Substitutions in a nanobody against a DUF4097 domain-containing protein

The target was a DUF4097 domain-containing protein, represented by this sequence: MADVKQVGALLLVTGIGLGIWTWGDKQSDDTHEVSERISTLRLDSPDSDVTVQVGDGSETTVQEKRKYWLLKRDTGFSVDGDTLKLDGDCGWHCRADYVVTVPRGTKVTGDNGSGDLSISGTGAIDLKSRSGEVEVSDVAGDVKLDLTSGDVQVDRLTGRLEVQSTSGDIEASGLKGGPVTVRTTSGDLNVDLAEPNDVTADVTSGDVEVSAPSGAYRIETETRSGEVDNELGDTSTADHTIRATTVSGDVELTARGS

The starting nanobody, numbered sequentially rather than by an antibody scheme, was: EVQLVESGGGLVQPGGSLRLSCAASGFFFGAKWMSWVRQAPGKGLEWIGRIVPSGSTNYNPSLESLVTISRDNSKNTLYLQMNSLRAEDTATYYCARRVYVMRYGVKKPTYWGQGTTVTVSS

This is the structural model for those sequences.
Amino acid sequence: MADVKQVGALLLVTGIGLGIWTWGDKQSDDTHEVSERISTLRLDSPDSDVTVQVGDGSETTVQEKRKYWLLKRDTGFSVDGDTLKLDGDCGWHCRADYVVTVPRGTKVTGDNGSGDLSISGTGAIDLKSRSGEVEVSDVAGDVKLDLTSGDVQVDRLTGRLEVQSTSGDIEASGLKGGPVTVRTTSGDLNVDLAEPNDVTADVTSGDVEVSAPSGAYRIETETRSGEVDNELGDTSTADHTIRATTVSGDVELTARGS
Amino acid sequence: EVQLVESGGGLVQPGGSLRLSCAASGFFFGAKWMSWVRQAPGKGLEWIGRIVPSGSTNYNPSLESLVTISRDNSKNTLYLQMNSLRAEDTATYYCARRVYVMRYGVKKPTYWGQGTTVTVSS
Repeated sequence: MADVKQVGALLLVTGIGLGIWTWGDKQSDDTHEVSERISTLRLDSPDSDVTVQVGDGSETTVQEKRKYWLLKRDTGFSVDGDTLKLDGDCGWHCRADYVVTVPRGTKVTGDNGSGDLSISGTGAIDLKSRSGEVEVSDVAGDVKLDLTSGDVQVDRLTGRLEVQSTSGDIEASGLKGGPVTVRTTSGDLNVDLAEPNDVTADVTSGDVEVSAPSGAYRIETETRSGEVDNELGDTSTADHTIRATTVSGDVELTARGS
Repeated sequence: EVQLVESGGGLVQPGGSLRLSCAASGFFFGAKWMSWVRQAPGKGLEWIGRIVPSGSTNYNPSLESLVTISRDNSKNTLYLQMNSLRAEDTATYYCARRVYVMRYGVKKPTYWGQGTTVTVSS
């Protein structure tokens, strides 16, 4: 029965190793009420998954989900006037993710290194991110997103949209109330206007799709290695311009309601 | 670990209705975009629609009159109500996250379940 003892020893060593890992790792899930009135949420490189949602009143809460070694650490947020700042610095060997509930109309600014961003119902957004996925919905205000990598989804925006990325797909729908500028170097672009407006959608390597309500548009399209399919027509005197270009990929312009 | 478990599929007669459910765990469901997609036998993925955290929905225009997506964030559950079902609605239905829709169809979702099969037959 040497095999049984050897198997038992292996299981004990594996179990001890797993136990040491779990014994040293701690988790907490704490909700903090912020007594100050918050008008701006600023991300200060938290390197975290950050969810931002709006509540019914003027209350602000921060749910902080931490993983840390041995001892519970400090919170990774602070308040300066009417600005809630997330820096994610919860101590040595500590990683935190956030769910923040803010008043309607709260602006979101700053930067995140890595981690996913989900933002719903806020006011204006001006964010940079190095990597991760970005979901933005139901925003009244201008949205500016600067990414290095990661996919971007935007839905139901009343305001200007500006998205710049190096790598990743960009899908934006339900857009009204302002011009749309989306650019990436590598990835596919999909822009779906809820009402006529100006669009600039440019990529180097990938496809560009723009859908807009039937109507008159000035059209600027180009690809070097692909096809252009334009259902919107081209009316040189139109009030709005749709520019869609790629180098390596297809350009498709589609009329909604046709 | 993200888990999505669909249920509620089965055999239904043409003209019937069916409500599918998706139990979600391993993430903050209430803050995430959720989608339904389907795959008919021998076909590619077809996007049905999505629902954002506020409860606002977007649908595939070809299906908009036949389906309703809803969510119950307190139960971490996504729903798909289907009405006036036809034989062409026979498919495996999946709840999913991070579904990107392009002119060539649906990009593979980052997270999706095992699916639940709906058969519309007399």

All structures and effects on binding described here were computed, not measured.

The first mutant was K32V+V52H+S54N. The binder's K32, in CDR1, had only grazed target T51, S118 and E135, while in CDR2, V52 had packed against target S137 and S54 had hydrogen-bonded to target D138. The combination was computed to be strongly unfavorable. It could not be placed reliably on the target, so there were no new contacts to interpret. Larger side chains may have crowded CDR2, but no single substitution could be blamed.

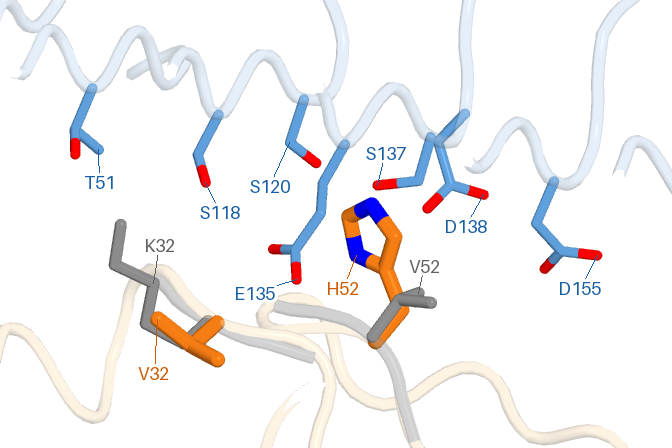
V52H and K32V laid onto the earlier pose, with old side chains in gray, new ones in orange and target residues, including T51, E135 and S137, in blue. Dashes in these pictures mark polar contacts in a single prediction; the text counts only contacts that most of the models share.

Y100W enlarged a CDR3 tyrosine that had rested against target D151, Q153 and E171. The result was a predicted loss relative to the starting design. Tryptophan kept Q153 and E171 but traded D151 for target D169 and I170, and binder N58 gained a hydrogen bond to target D155. Despite these new contacts, the double ring may have been too bulky to sit well here.

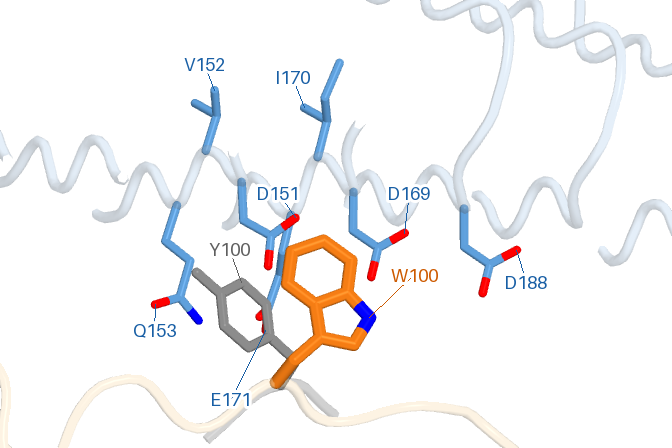
Y100W with target D151, Q153, D169, I170 and E171.

W33Y+V99I+R103G altered CDR1 and CDR3. W33 had covered target E135, S137 and Q153 through D155, and the backbone of binder V99 had hydrogen-bonded to Q153. R103 had made a backbone hydrogen bond to target E209 and a salt bridge with target E252. This mutant was predicted to destabilize the complex severely, and no dependable binding geometry emerged. Disturbing several anchors at once was a plausible cause, though their separate costs were unknown.

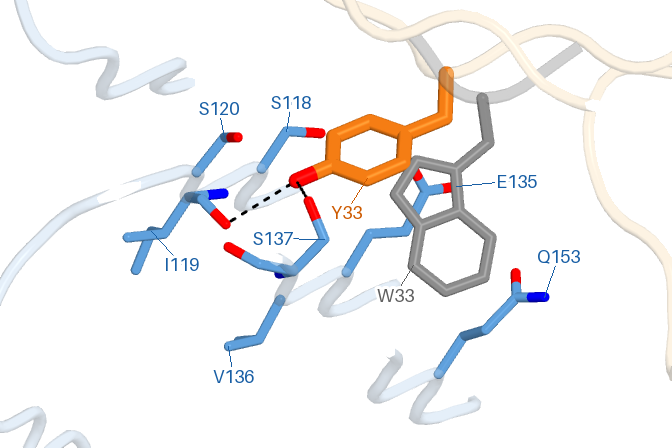
W33Y with target E135, V136, S137 and Q153.

In R50Y+R97K+Y100F, the CDR2 residue R50 had formed a salt bridge with target E171 and a hydrogen bond to target S173. R97, in CDR3, had no consistent partner, and Y100 had lain against target D151, Q153 and E171. Together the substitutions were computed to be neutral, and the starting design was kept. Y50 hydrogen-bonded to target D155, K97 brushed target E135, and F100 met target D169, I170, E171 and D188. Binder R98 lost its salt bridge with target D116. Gains and losses may have canceled, so the individual substitutions were not necessarily neutral.

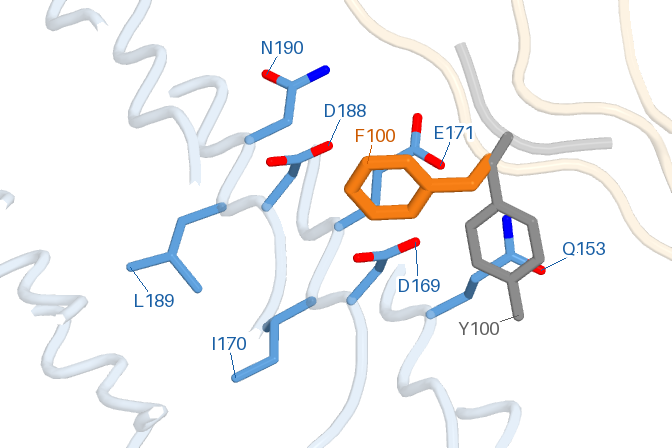
Y100F with target D169, I170, E171 and D188.

K32L+N58Y+V99K changed a residue in each CDR. K32 had made glancing contact with target T51, S118 and E135, as had N58 with target D155 and R156, while binder V99 had its backbone bond to target Q153. A large loss was predicted. With no trustworthy model of the complex, the cause stayed open. Lysine might seem suited to an acidic target, but it may have served poorly where the residue's contact came from its backbone.

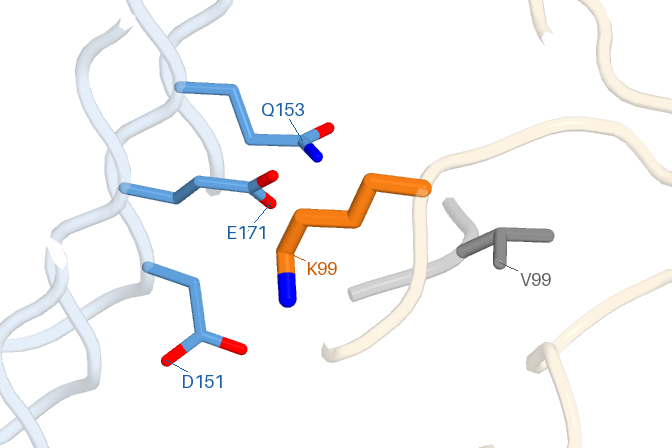
V99K laid onto the earlier pose, with target D151, Q153 and E171.

V52I+N58V+Y100H replaced the valine on target S137, the asparagine skimming target D155 and R156, and the tyrosine on target D151, Q153 and E171. This set was computed to be highly unfavorable. I52 and V58 kept similar contacts, while H100 hydrogen-bonded to D151 and left E171. Binder K32 gained a salt bridge with target D116, but S54 lost its bond to target D138 and S56 its packing against R156. A loosened CDR2 or a more polar ring at position 100 could have outweighed the new bonds.

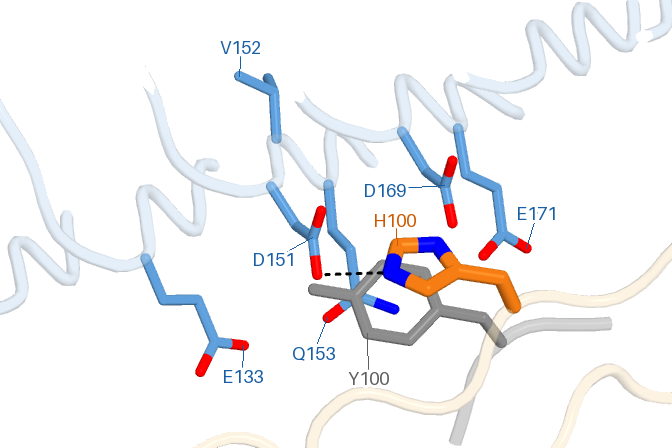
Y100H with target D151, Q153 and E171.

F28R+S56W involved a CDR1 phenylalanine that had packed against the target's T51 and V99, and a CDR2 serine hydrogen-bonded to target R156. The pair was predicted to destabilize the complex. R28 retained only target V99, W56 lay against R156 without the hydrogen bond, and binder R50 lost its bond to target S173. A charged side chain probably suited the fairly nonpolar patch less well, although either substitution could have been responsible.

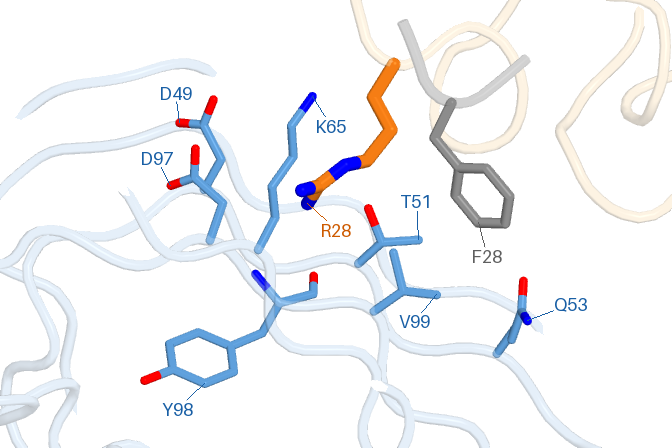
F28R with target T51, Q53, K65 and V99.

V99G removed the side chain of the binder residue whose backbone had bonded to target Q153. On its own, it produced a large predicted loss, and the nanobody had no well-defined placement. Glycine can make the same backbone bond but is much more flexible than branched valine, so valine may have been holding CDR3 in shape. The earlier mutants containing V99I and V99K were consistent with a specific need for valine, though both carried other substitutions.

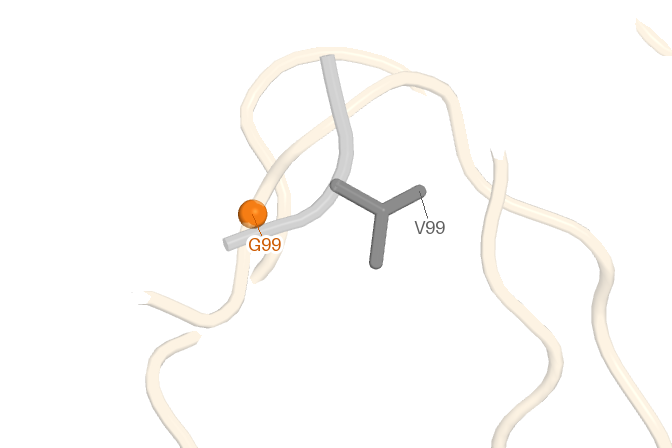
V99G, with no target residue near enough to be drawn.

R98K exchanged one positive CDR3 side chain for another. The arginine had formed a salt bridge with target D116 and packed against target E133. Predicted stability was essentially unchanged, and the starting design remained the best design so far. Lysine formed salt bridges with both acids, while binder F28 reached target K65 and N58 hydrogen-bonded to target D155. Either basic residue apparently suited this acidic spot.

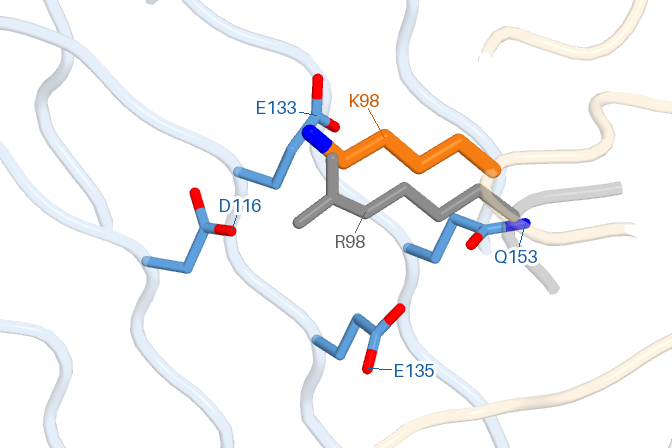
R98K with target D116, E133 and E135.

A31G+N58G trimmed a CDR1 alanine that had rested on target T51 and a CDR2 asparagine in faint contact with target D155 and R156. The pair was computed to be favorable and became the best design so far. G31 only skimmed the target, and G58 had no lasting contact. However, binder F28 now also packed against target Q53, and K32 hydrogen-bonded to T51. Losing the alanine methyl may have let CDR1 settle differently, but neither glycine was tested alone.

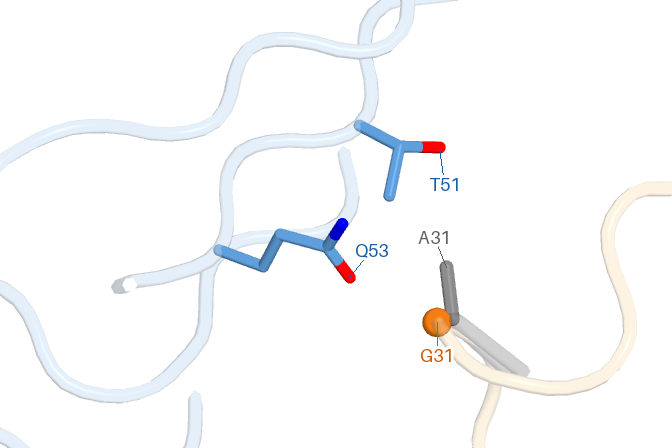
A31G with target T51 and Q53.

On that background, R97Y replaced a CDR3 arginine with no persistent target contact. It was predicted to destabilize the complex and was not kept. Tyrosine found no partner either, yet binder F28 lost its packing against target T51 and Q53, and K32 lost its bond to T51. This suggested an indirect role for R97, perhaps in supporting CDR1.

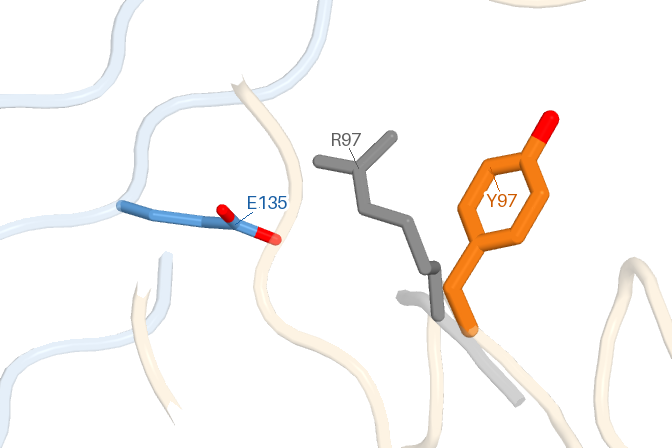
R97Y with target E135.

Y100I+M102F+R103G lay entirely in CDR3. In the best design so far, Y100 had hydrogen-bonded to target E133 and packed against D151 and Q153. M102 had touched target D188 and N190, and R103 had formed salt bridges with target D207, D250 and E252. Neither gain nor loss was predicted, so the mutant was set aside. I100 kept the packing without the hydrogen bond, while F102 extended its reach to target D169, L189 and E209. G103 made only a backbone bond to E209, and binder G31 gained one to target S118. Broader packing may have offset the missing salt bridges.

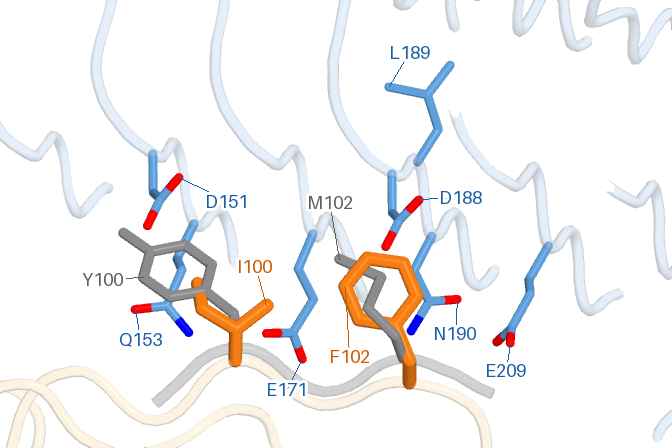
M102F and Y100I with target D151, Q153, D188, N190 and E209.

Y100F, now alone, removed the hydroxyl from the tyrosine that had bonded to target E133 and lain against target D151 and Q153. This was a predicted gain, and it was carried forward with A31G+N58G. The ring now packed against target D169 and E171. Freed of its hydroxyl, it may have found a better seat along those side chains. Tryptophan had reached the same residues with a predicted loss, so ring size probably mattered as well as location.

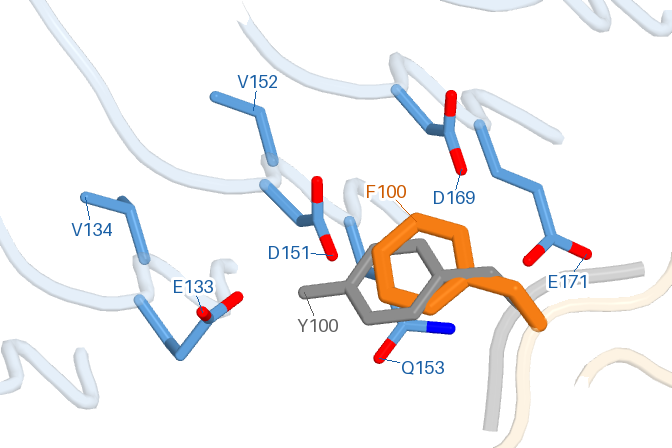
Y100F with target E133, D151, Q153, D169 and E171.

W33F+G58N+P109A shrank the CDR1 aromatic, restored N58 and replaced a CDR3 proline. W33 had made a backbone hydrogen bond to target E135 and packed across E135, S137 and Q153 through D155, whereas G58 and P109 had no regular partners. The mutant was predicted to stabilize the complex and became the best design so far. F33 kept the backbone bond and most of the packing, exchanging target V154 for V136. N58 lightly touched target D155 and S173, and A109 made no sustained contact. Binder R50 gained a salt bridge with D155, V52 packed against that same aspartate, and M102 reached target D207. The smaller ring may have given CDR2 better access to D155, although its contribution was not isolated.

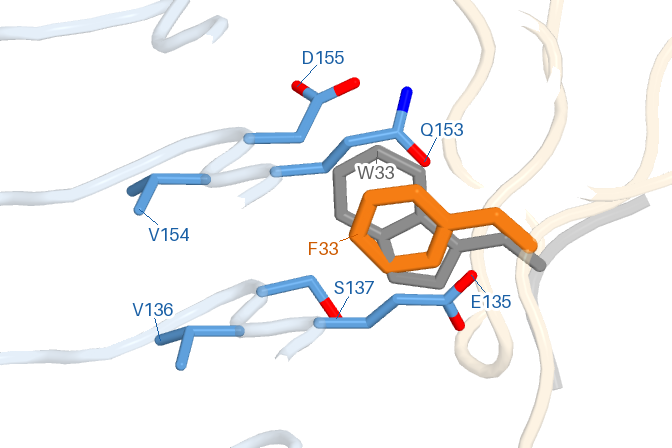
W33F with target E135, V136, S137, Q153 and D155.

K32L+S56G+R98Y changed the lysine grazing target T51, S118 and E135, the serine hydrogen-bonded to target R156, and the arginine paired with target D116. The effect was computed to be about neutral, and the substitutions were not kept. L32 and G56 made only marginal contact. Y98 hydrogen-bonded to D116 and packed against target E133 and E135, while binder R97 gained a salt bridge with E135. These interactions plausibly made up for the lost ones.

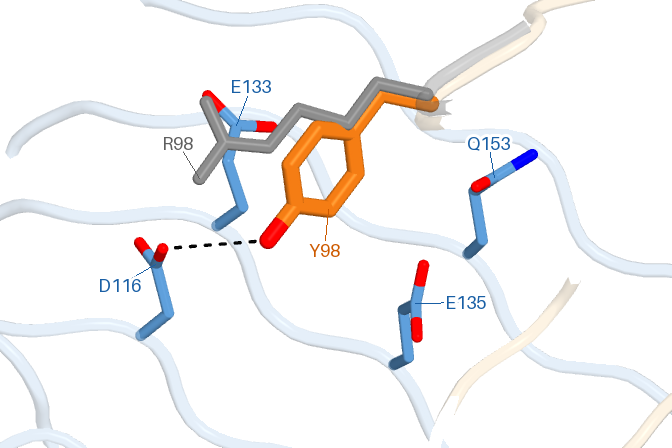
R98Y with target D116, E133 and E135.

The best design overall differed from the start by A31G+W33F+Y100F+P109A, position 58 having returned to asparagine. It showed a large predicted gain over the start and a confidently modelled interface. Its sequence was: EVQLVESGGGLVQPGGSLRLSCAASGFFFGGKFMSWVRQAPGKGLEWIGRIVPSGSTNYNPSLESLVTISRDNSKNTLYLQMNSLRAEDTATYYCARRVFVMRYGVKKATYWGQGTTVTVSS

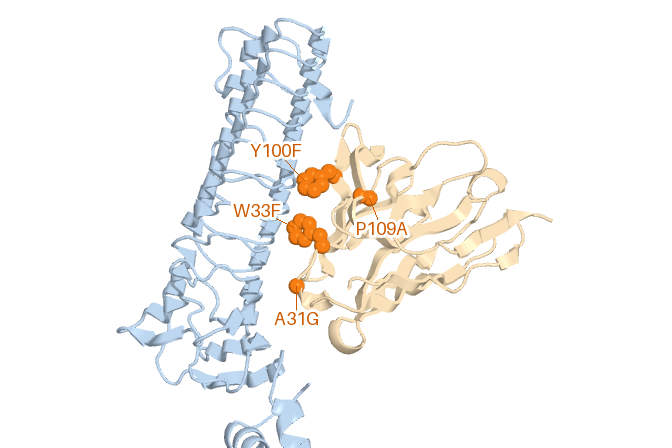
The whole final complex, with the target in pale blue, the binder in pale orange and side chains that differ from the start as orange spheres.

Taken together, the predictions favored a binder that laid compact aromatic rings on the target's strands and met its many acids with positive charges. Binder F28 covered the target's T51 and V99, F33 the patch around E135, S137 and D155, and F100 the patch around D151, Q153, D169 and E171. Among the basic residues, R50 paired with target D155 and E171, R98 with D116, R103 with E252, K107 with D169 and D188, and K108 with D151 and D169. Some of these charges were replaceable, since mutants lacking R50, R98 or R103 were computed to be neutral when other contacts formed.

The predictions also favored preserving the CDR3 backbone bonds, from binder V99 to target Q153, V101 to E171 and N190, and R103 to E209, with valine at position 99 and a hydrophobic side chain at 102. Small residues at binder positions 31, 52, 54 and 56 accompanied the best results, though that evidence came from combined substitutions. The clearest things to avoid were glycine at 99, tryptophan at 100 and tyrosine at 97, each computed to be unfavorable alone. Arginine at 28 and histidine at 100 were also suspect, but appeared only alongside other changes.